Client: The target is a DUF5753 domain-containing protein from Actinomadura: MGEMRGLGDRAERYVLKWRTRLGKETTTQHLDLLVAALLPGEWRFVKFYRSDVHPMPMPLLWISGAEDIGLVVTVLATPGGTWGYYEAQRGRHGYLFPCGNAAQAGMQIDRLLRDRINQRRPPIY

The starting design is a 92-residue minibinder: QKKKLKKLKKKFLKLAKKAIKKLKKKLKKKAPDDDEDYDDPFYEPVSDLIQQAYKEAKKAGIDPDDVYNMAKFFVYIFYYMYEFLLKKIKAQ

Predicted complex (target, then binder):
């Protein structure tokens, strides 16, 4: 388990890295679905996609709101041929929610951002 | 207005230089044995630049739309530098 997992984990990480780099169309589609799911909120969006400013390497989505609180979201390949929304700043430690259900992902991200805004106000001591 | 924007450009340049330095360190260091940076090292420094640039522009009273346009420009520059650095490493 340990040795097999160690070698398998390295190979899987390389595959996930290359799937992500090669899947920019897929990742931008998932980010746009997330934008649509978040539109009812009072968020601002800035898309750092490739289409008009060549060459942007990786799709990024800046979501911002009140209290100067914001989140940079990207989409990374996950095991099993799937994708996930990540806080780009934290890399693989920034997992937020799986792609495939943008409504649920939007709810989770909306809650995360609202929690951060509430924490920006004076903390409870 | 013009003076505030000029000062902000200088701050953005300083922030961009820091982000480039961080990116170069990540590319030269090679991914450590931990799993934290096995994806592209571009994501963290660019994300930091976007958020820091926004905070500085808000402090200066600059219109958020101007901040977003400047952030897009600097993200473009970092992507170009990242591709250049990556090609240079692969050529060796």
């Amino acid at each position: 388990m340990g040795e097999m997992r160690g070698l398998g984990d390295r190979a899987e990480r390389y595959v996930l890295k290359w799937r992500t780099r090669l899947g920019k169309e897929t990742t931008t589609q998932h980010l746009d679905l997330l934008v649509a799911a978040l539109l009812p909120g009072e968020w601002r969006f800035v898309k750092f996609y490739r289409s008009d400013v060549h060459p942007m390497p990786m799709p990024l989505l800046w979501i911002s709101g009140a209290e100067d609180i914001g989140l940079v979201v990207t989409v990374l390949a996950t095991p099993g041929g799937t994708w996930g929304y990540y806080e780009a700043q934290r890399g693989r430690h920034g997992y937020l929610f799986p792609c495939g259900n943008a409504a649920q992902a939007g709810m989770q991200i909306d809650r995360l951002l609202r929690d951060r805004i509430n924490q920006r106000r004076p903390p409870i001591y | 207005q013009k003076k505030k924007l000029k000062k902000l450009k200088k701050k953005f340049l300083k922030l961009a230089k820091k982000a480039i330095k961080k990116l170069k360190k990540k590319l030269k260091k090679k991914a450590p044995d931990d799993d934290e940076d096995y994806d592209d090292p571009f994501y963290e420094p660019v994300s930091d630049l976007i958020q820091q640039a926004y905070k500085e522009a808000k402090k200066a009273g600059i219109d958020p739309d101007d901040v977003y346009n400047m952030a897009k420009f600097f993200v473009y520059i970092f992507y170009y530098m990242y591709e250049f650095l990556l090609k240079k490493i692969k050529a060796q």

What is the site like?

Consultant: Target strands present hydrophobic side chains, including Phe48, Trp62 and Val72, with loops and arginine-rich helices nearby. Every structure and outcome here is computed, and none is measured. The starting design, our first baseline, has no reliable placement on the target.

Client: What do the binder mutations Gln51Leu and Tyr54Gln do in the first trial?

Consultant: Both sit in helix 2, without established contacts. Predicted affinity falls, and with no dependable pose, the cause is unclear.

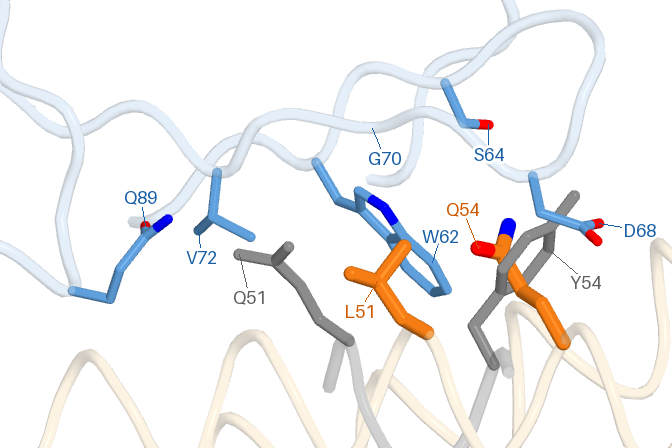
Gln51Leu and Tyr54Gln near target Trp62, Asp68 and Val72, with old side chains gray, new ones orange and target residues blue. In every panel, a dashed line is a polar contact in that particular model; some don't hold up in repeat predictions, and the text doesn't count them.

Client: What about Ser47Tyr in helix 2 and Tyr82Val in helix 3?

Consultant: Neither original residue has a known partner. The pair is expected to hurt, and placement stays uncertain.

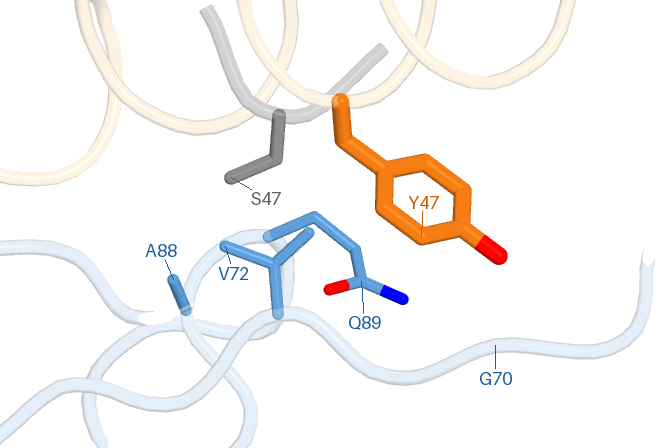
Ser47Tyr with target Val72, Ala88 and Gln89.

Client: And Asp39Asn with Glu44Gln?

Consultant: These neutralize two helix 2 acids whose contacts are unknown. The variant is expected to be a weaker binder. Losing negative charge may suit this basic site poorly, but no pose supports that.

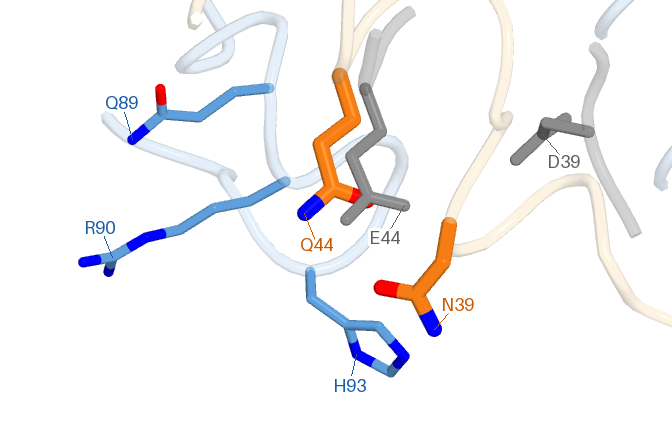
Asp39Asn and Glu44Gln with target Gln89, Arg90 and His93, the old binder overlaid on the new pose.

Client: Ile50Leu and Tyr79Trp?

Consultant: These are conservative swaps in helices 2 and 3, again without assigned partners. Predicted affinity drops, and no trustworthy contacts explain why.

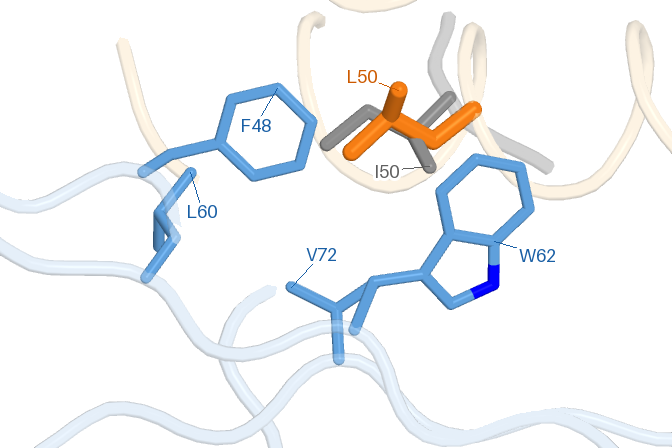
Ile50Leu with target Phe48, Trp62 and Val72.

Client: Tyr43Met with Val75Glu?

Consultant: Helix 2 loses a ring and helix 3 gains a charge, both in uncertain surroundings. This is expected to hurt, and the binder remains unplaced.

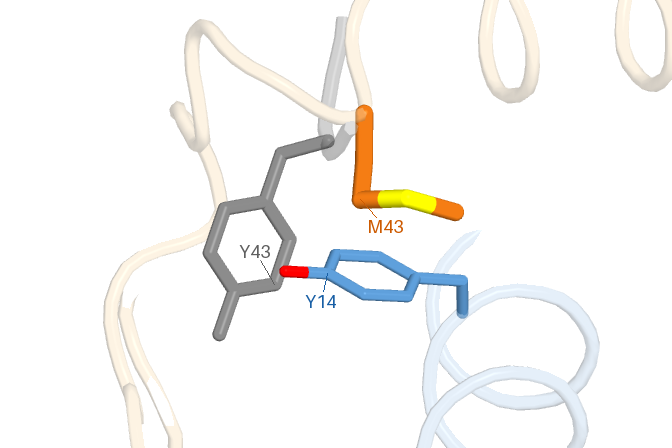
Tyr43Met near target Tyr14, the old binder overlaid on the new pose.

Client: Asp48Ser and Tyr82His?

Consultant: Neither original, in helices 2 and 3, has defined contacts. Predicted affinity falls, with no settled interface to interpret.

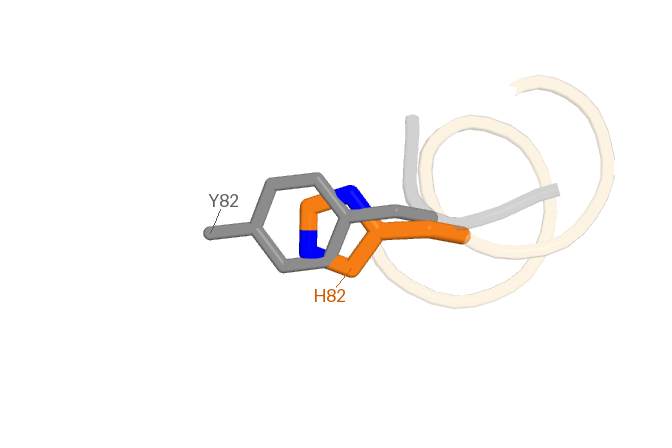
Tyr82His, the old binder overlaid on the new pose, with no target residue close enough to draw.

Client: Pro45Val with Gln51Leu?

Consultant: Both are helix 2 positions without known contacts. Predicted affinity rises, and this becomes the baseline. A credible pose appears, with Leu51 against target Gly70 and Val45 making no lasting contact. Leu51 was also in the first trial, so it does not guarantee a gain. Replacing the proline may steady the helix, or keeping binder Tyr54 may matter.

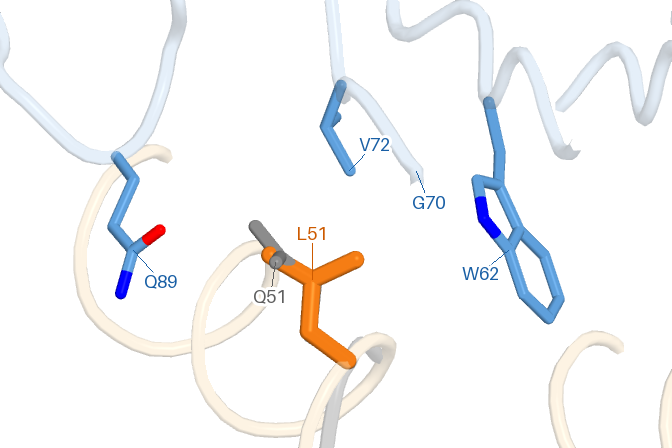
Gln51Leu with target Trp62, Gly70 and Val72.

Client: From there, Asp39Gly and Tyr80Asn?

Consultant: Asp39 grazes target Lys17, while Tyr80 in helix 3 packs and hydrogen-bonds with target His54. The pair is expected to hurt. Gly39 only brushes target Gly91 and Arg92, Asn80 loses hold, and binder Tyr76 leaves target Ser51. Weakened packing along that loop may contribute.

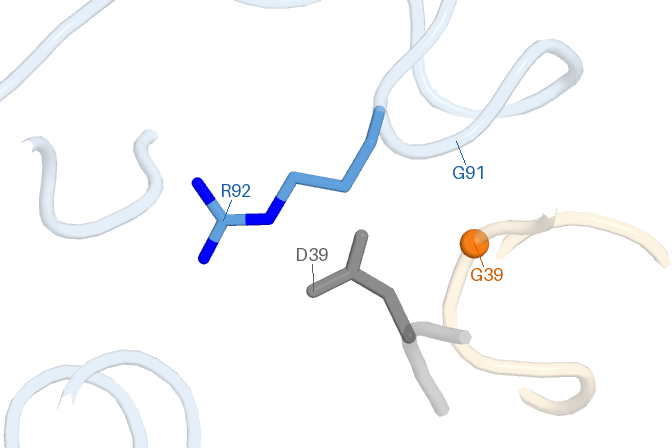
Asp39Gly with target Gly91 and Arg92, the old binder overlaid on the new pose.

Client: Val46Pro and Asp65Leu?

Consultant: Binder Val46 lightly touches target Leu60, and Asp65 in helix 3 forms a salt bridge with target Arg44. Predicted affinity falls sharply, and the pose becomes unreliable. Proline may distort helix 2, and leucine cannot pair with arginine's charge.

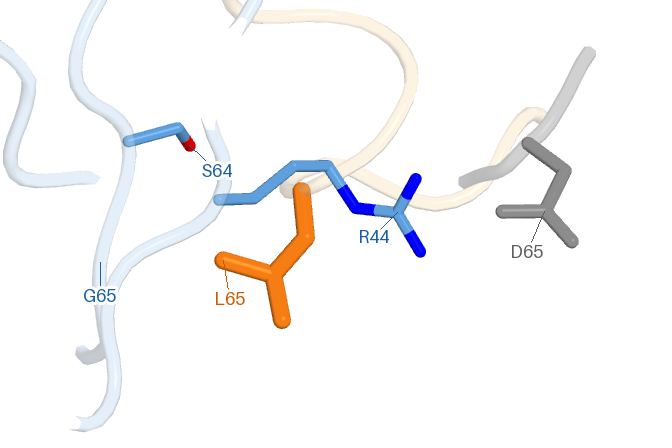
Asp65Leu with target Arg44, Ser64 and Gly65, the variant overlaid on the earlier pose.

Client: Asp39Lys with Asp48Ser?

Consultant: Asp39 lies at the edge of target Lys17, and Asp48 packs and hydrogen-bonds with target Gln89. The result is expected to be a much weaker binder, with no clear placement. Lysine may be repelled by the basic neighborhood, while serine may be too short for the hydrogen bond.

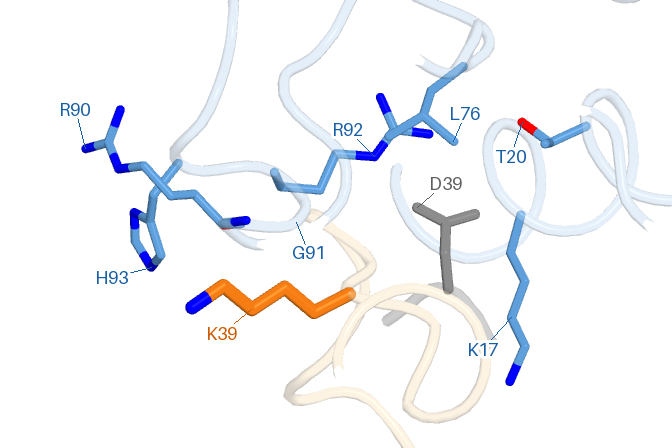
Asp39Lys with target Lys17, Arg90 and Arg92, the variant overlaid on the earlier pose.

Client: Asp37Ser and Tyr80Trp?

Consultant: Loop residue Asp37 skims target Arg92, and Tyr80 holds target His54. Predicted affinity is essentially unchanged, so the baseline stays. Neither replacement keeps a steady contact, and a few others disappear. The contacts do not explain the tie, though it suggests the His54 interaction is dispensable.

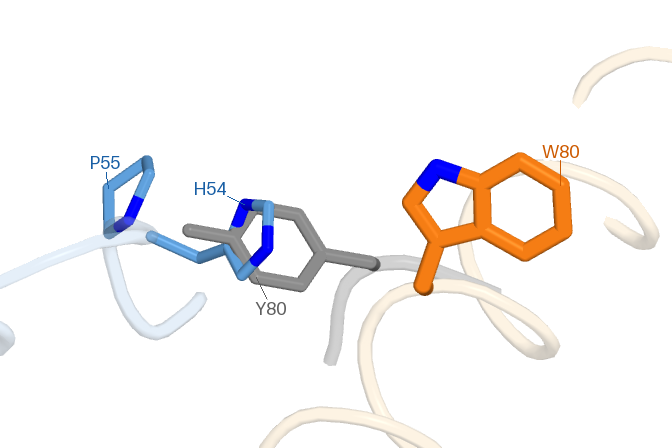
Tyr80Trp with target His54 and Pro55.

Client: Lys72Leu and Tyr76Asn?

Consultant: In helix 3, Lys72 rests on target Val46 and Phe48, and Tyr76 on target Ser51. This is expected to hurt badly, and no dependable pose survives. Both replacements are shorter and may leave that surface uncovered.

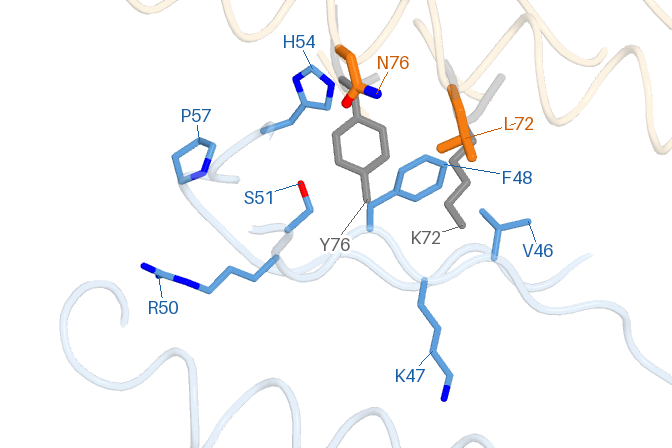
Tyr76Asn and Lys72Leu with target Val46, Phe48 and Ser51.

Client: Asp40Glu with Tyr68Ala?

Consultant: Asp40 in helix 2 has no steady partner. Tyr68 in helix 3 packs against target Arg44, Val46, Trp62 and Ser64, hydrogen-bonding to the last. The variant is expected to be a far stronger binder and becomes the baseline.

Glu40 reaches target Gly91 and hydrogen-bonds to the backbone of target Arg92, while Ala68 touches only target Val46. Binder Asp33, Asp37 and Asp39 gain contacts with target Arg10, Lys17 and Pro57 respectively, although some others are lost. The longer acid may anchor one side, and removing the ring may let the binder reseat; their contributions cannot be separated.

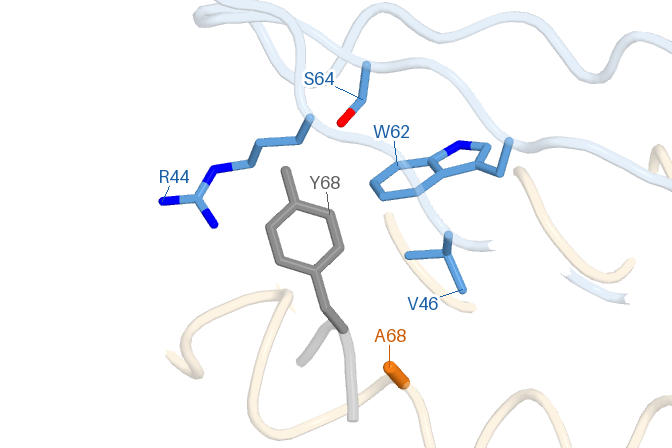
Tyr68Ala with target Arg44, Val46, Trp62 and Ser64.

Client: Then Asp37Arg and Ala68Gly?

Consultant: Asp37 now lies against target Lys17, and Ala68 against target Val46. Predicted affinity drops steeply. Arg37 finds no stable partner, Gly68 hardly reaches the valine, and binder Asp39, Phe42 and Glu44 lose contacts. Charge repulsion could be responsible, as could glycine's poorer packing and helix stability.

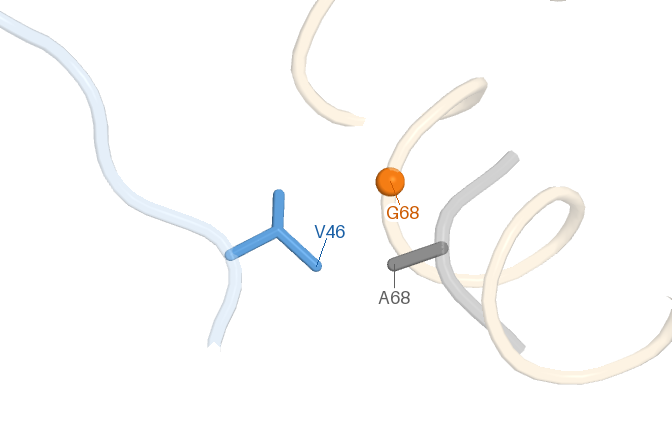
Ala68Gly with target Val46.

Client: Glu44Ser and Asp65Tyr?

Consultant: Glu44 packs against target Gln89 and Gly91, and Asp65 pairs with target Arg44. Predicted affinity falls. Ser44 only grazes target Ala88 and Gln89, while Tyr65 covers target Arg44, Phe45 and Val46. New packing apparently fails to offset losses that include the salt bridge and Glu40's hydrogen bond.

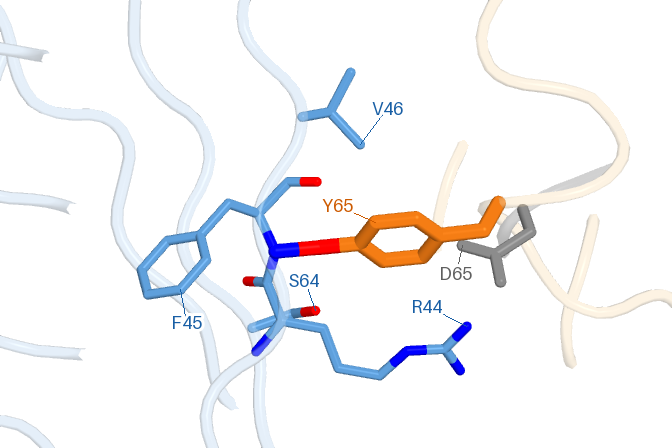
Asp65Tyr with target Arg44, Phe45 and Val46.

Client: Asp33Gln with Ile50Met?

Consultant: Loop residue Asp33 forms a salt bridge with target Arg10, and Ile50 nestles against target Phe48, Trp62 and Val72. A much weaker binder is expected, and the pose turns uncertain. Glutamine gives up the charge, and isoleucine's particular branched shape may matter in that patch.

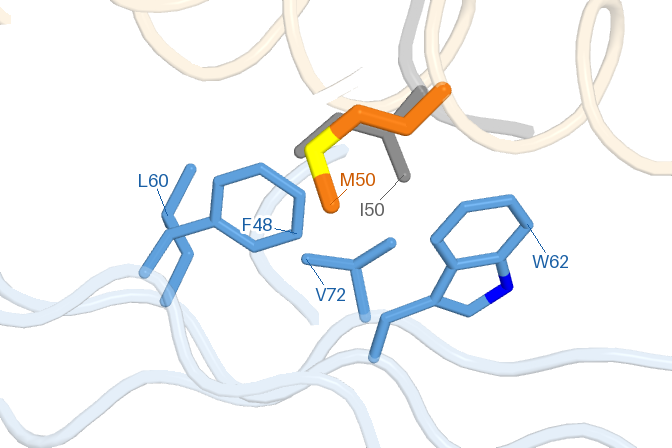
Ile50Met with target Phe48, Trp62 and Val72.

Client: Lys58Val and Ala60Ile?

Consultant: In helix 2, Lys58 touches target Asp68, while Ala60 has no regular partner. The pair is expected to help and is carried forward. Val58 keeps that contact, and Ile60 makes no steady one. Binder Tyr54 gains a hydrogen bond to the backbone of target Glu67, while binder Tyr79 loses one to target Pro55. The benefit may be indirect, through a shift in the helix.

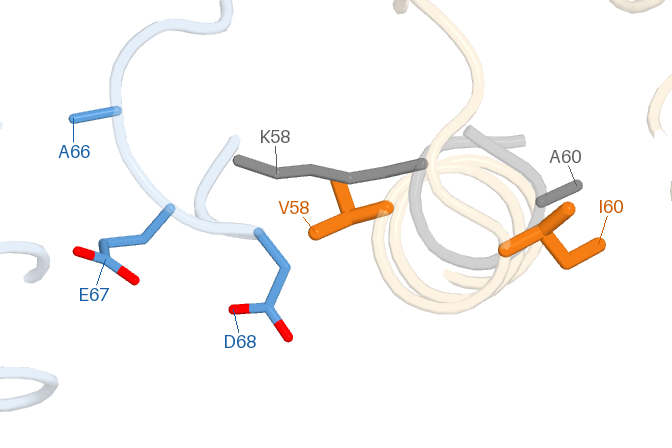
Lys58Val and Ala60Ile with target Ala66, Glu67 and Asp68.

Client: Which design is best overall?

Consultant: That last one, which carries Asp40Glu, Pro45Val, Gln51Leu, Lys58Val, Ala60Ile and Tyr68Ala. It has a well-defined modelled interface and far higher predicted affinity than the start.

Its sequence is: QKKKLKKLKKKFLKLAKKAIKKLKKKLKKKAPDDDEDYDEPFYEVVSDLILQAYKEAVKIGIDPDDVANMAKFFVYIFYYMYEFLLKKIKAQ

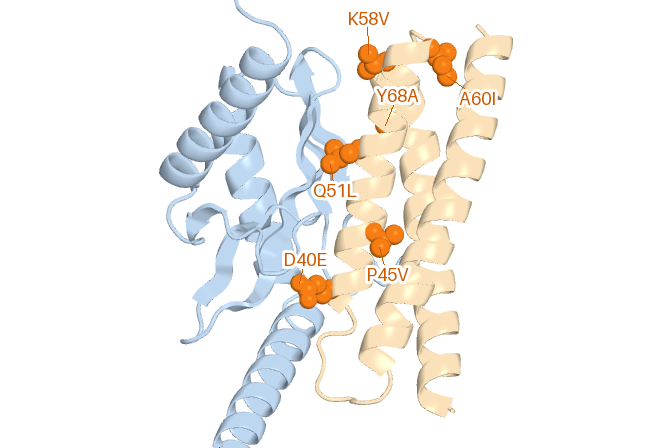
The final complex, with the target pale blue, the binder pale orange and side chains that differ from the start as orange spheres.

Client: What does this target want from a binder?

Consultant: The predictions favor a hydrophobic center. Binder Ile50, Leu51 and Val75 cover the strands around target Phe48, Trp62 and Val72, with small Ala68 and long Lys72 against target Val46. Aromatics flank it: binder Phe42, Tyr43, Tyr76, Tyr79 and Tyr80 line the target loop from Val53 to Met58, and binder Tyr54 hydrogen-bonds to the backbone of target Gly65 and Glu67.

They also favor an acidic rim. Binder Asp35 pairs with target Arg10, Glu36 with target Arg13, Asp39 and Glu83 with target Arg21, and Asp65 with target Arg44, while Glu40 reaches the backbone of target Arg92.

Because the mutations come in pairs, the cautions are tentative. The predictions argue against positive charge at binder positions 37 and 39, proline at 45 or 46, glycine or tyrosine at 68, replacing Ile50 or Asp65, and shortening Lys72 and Tyr76 together.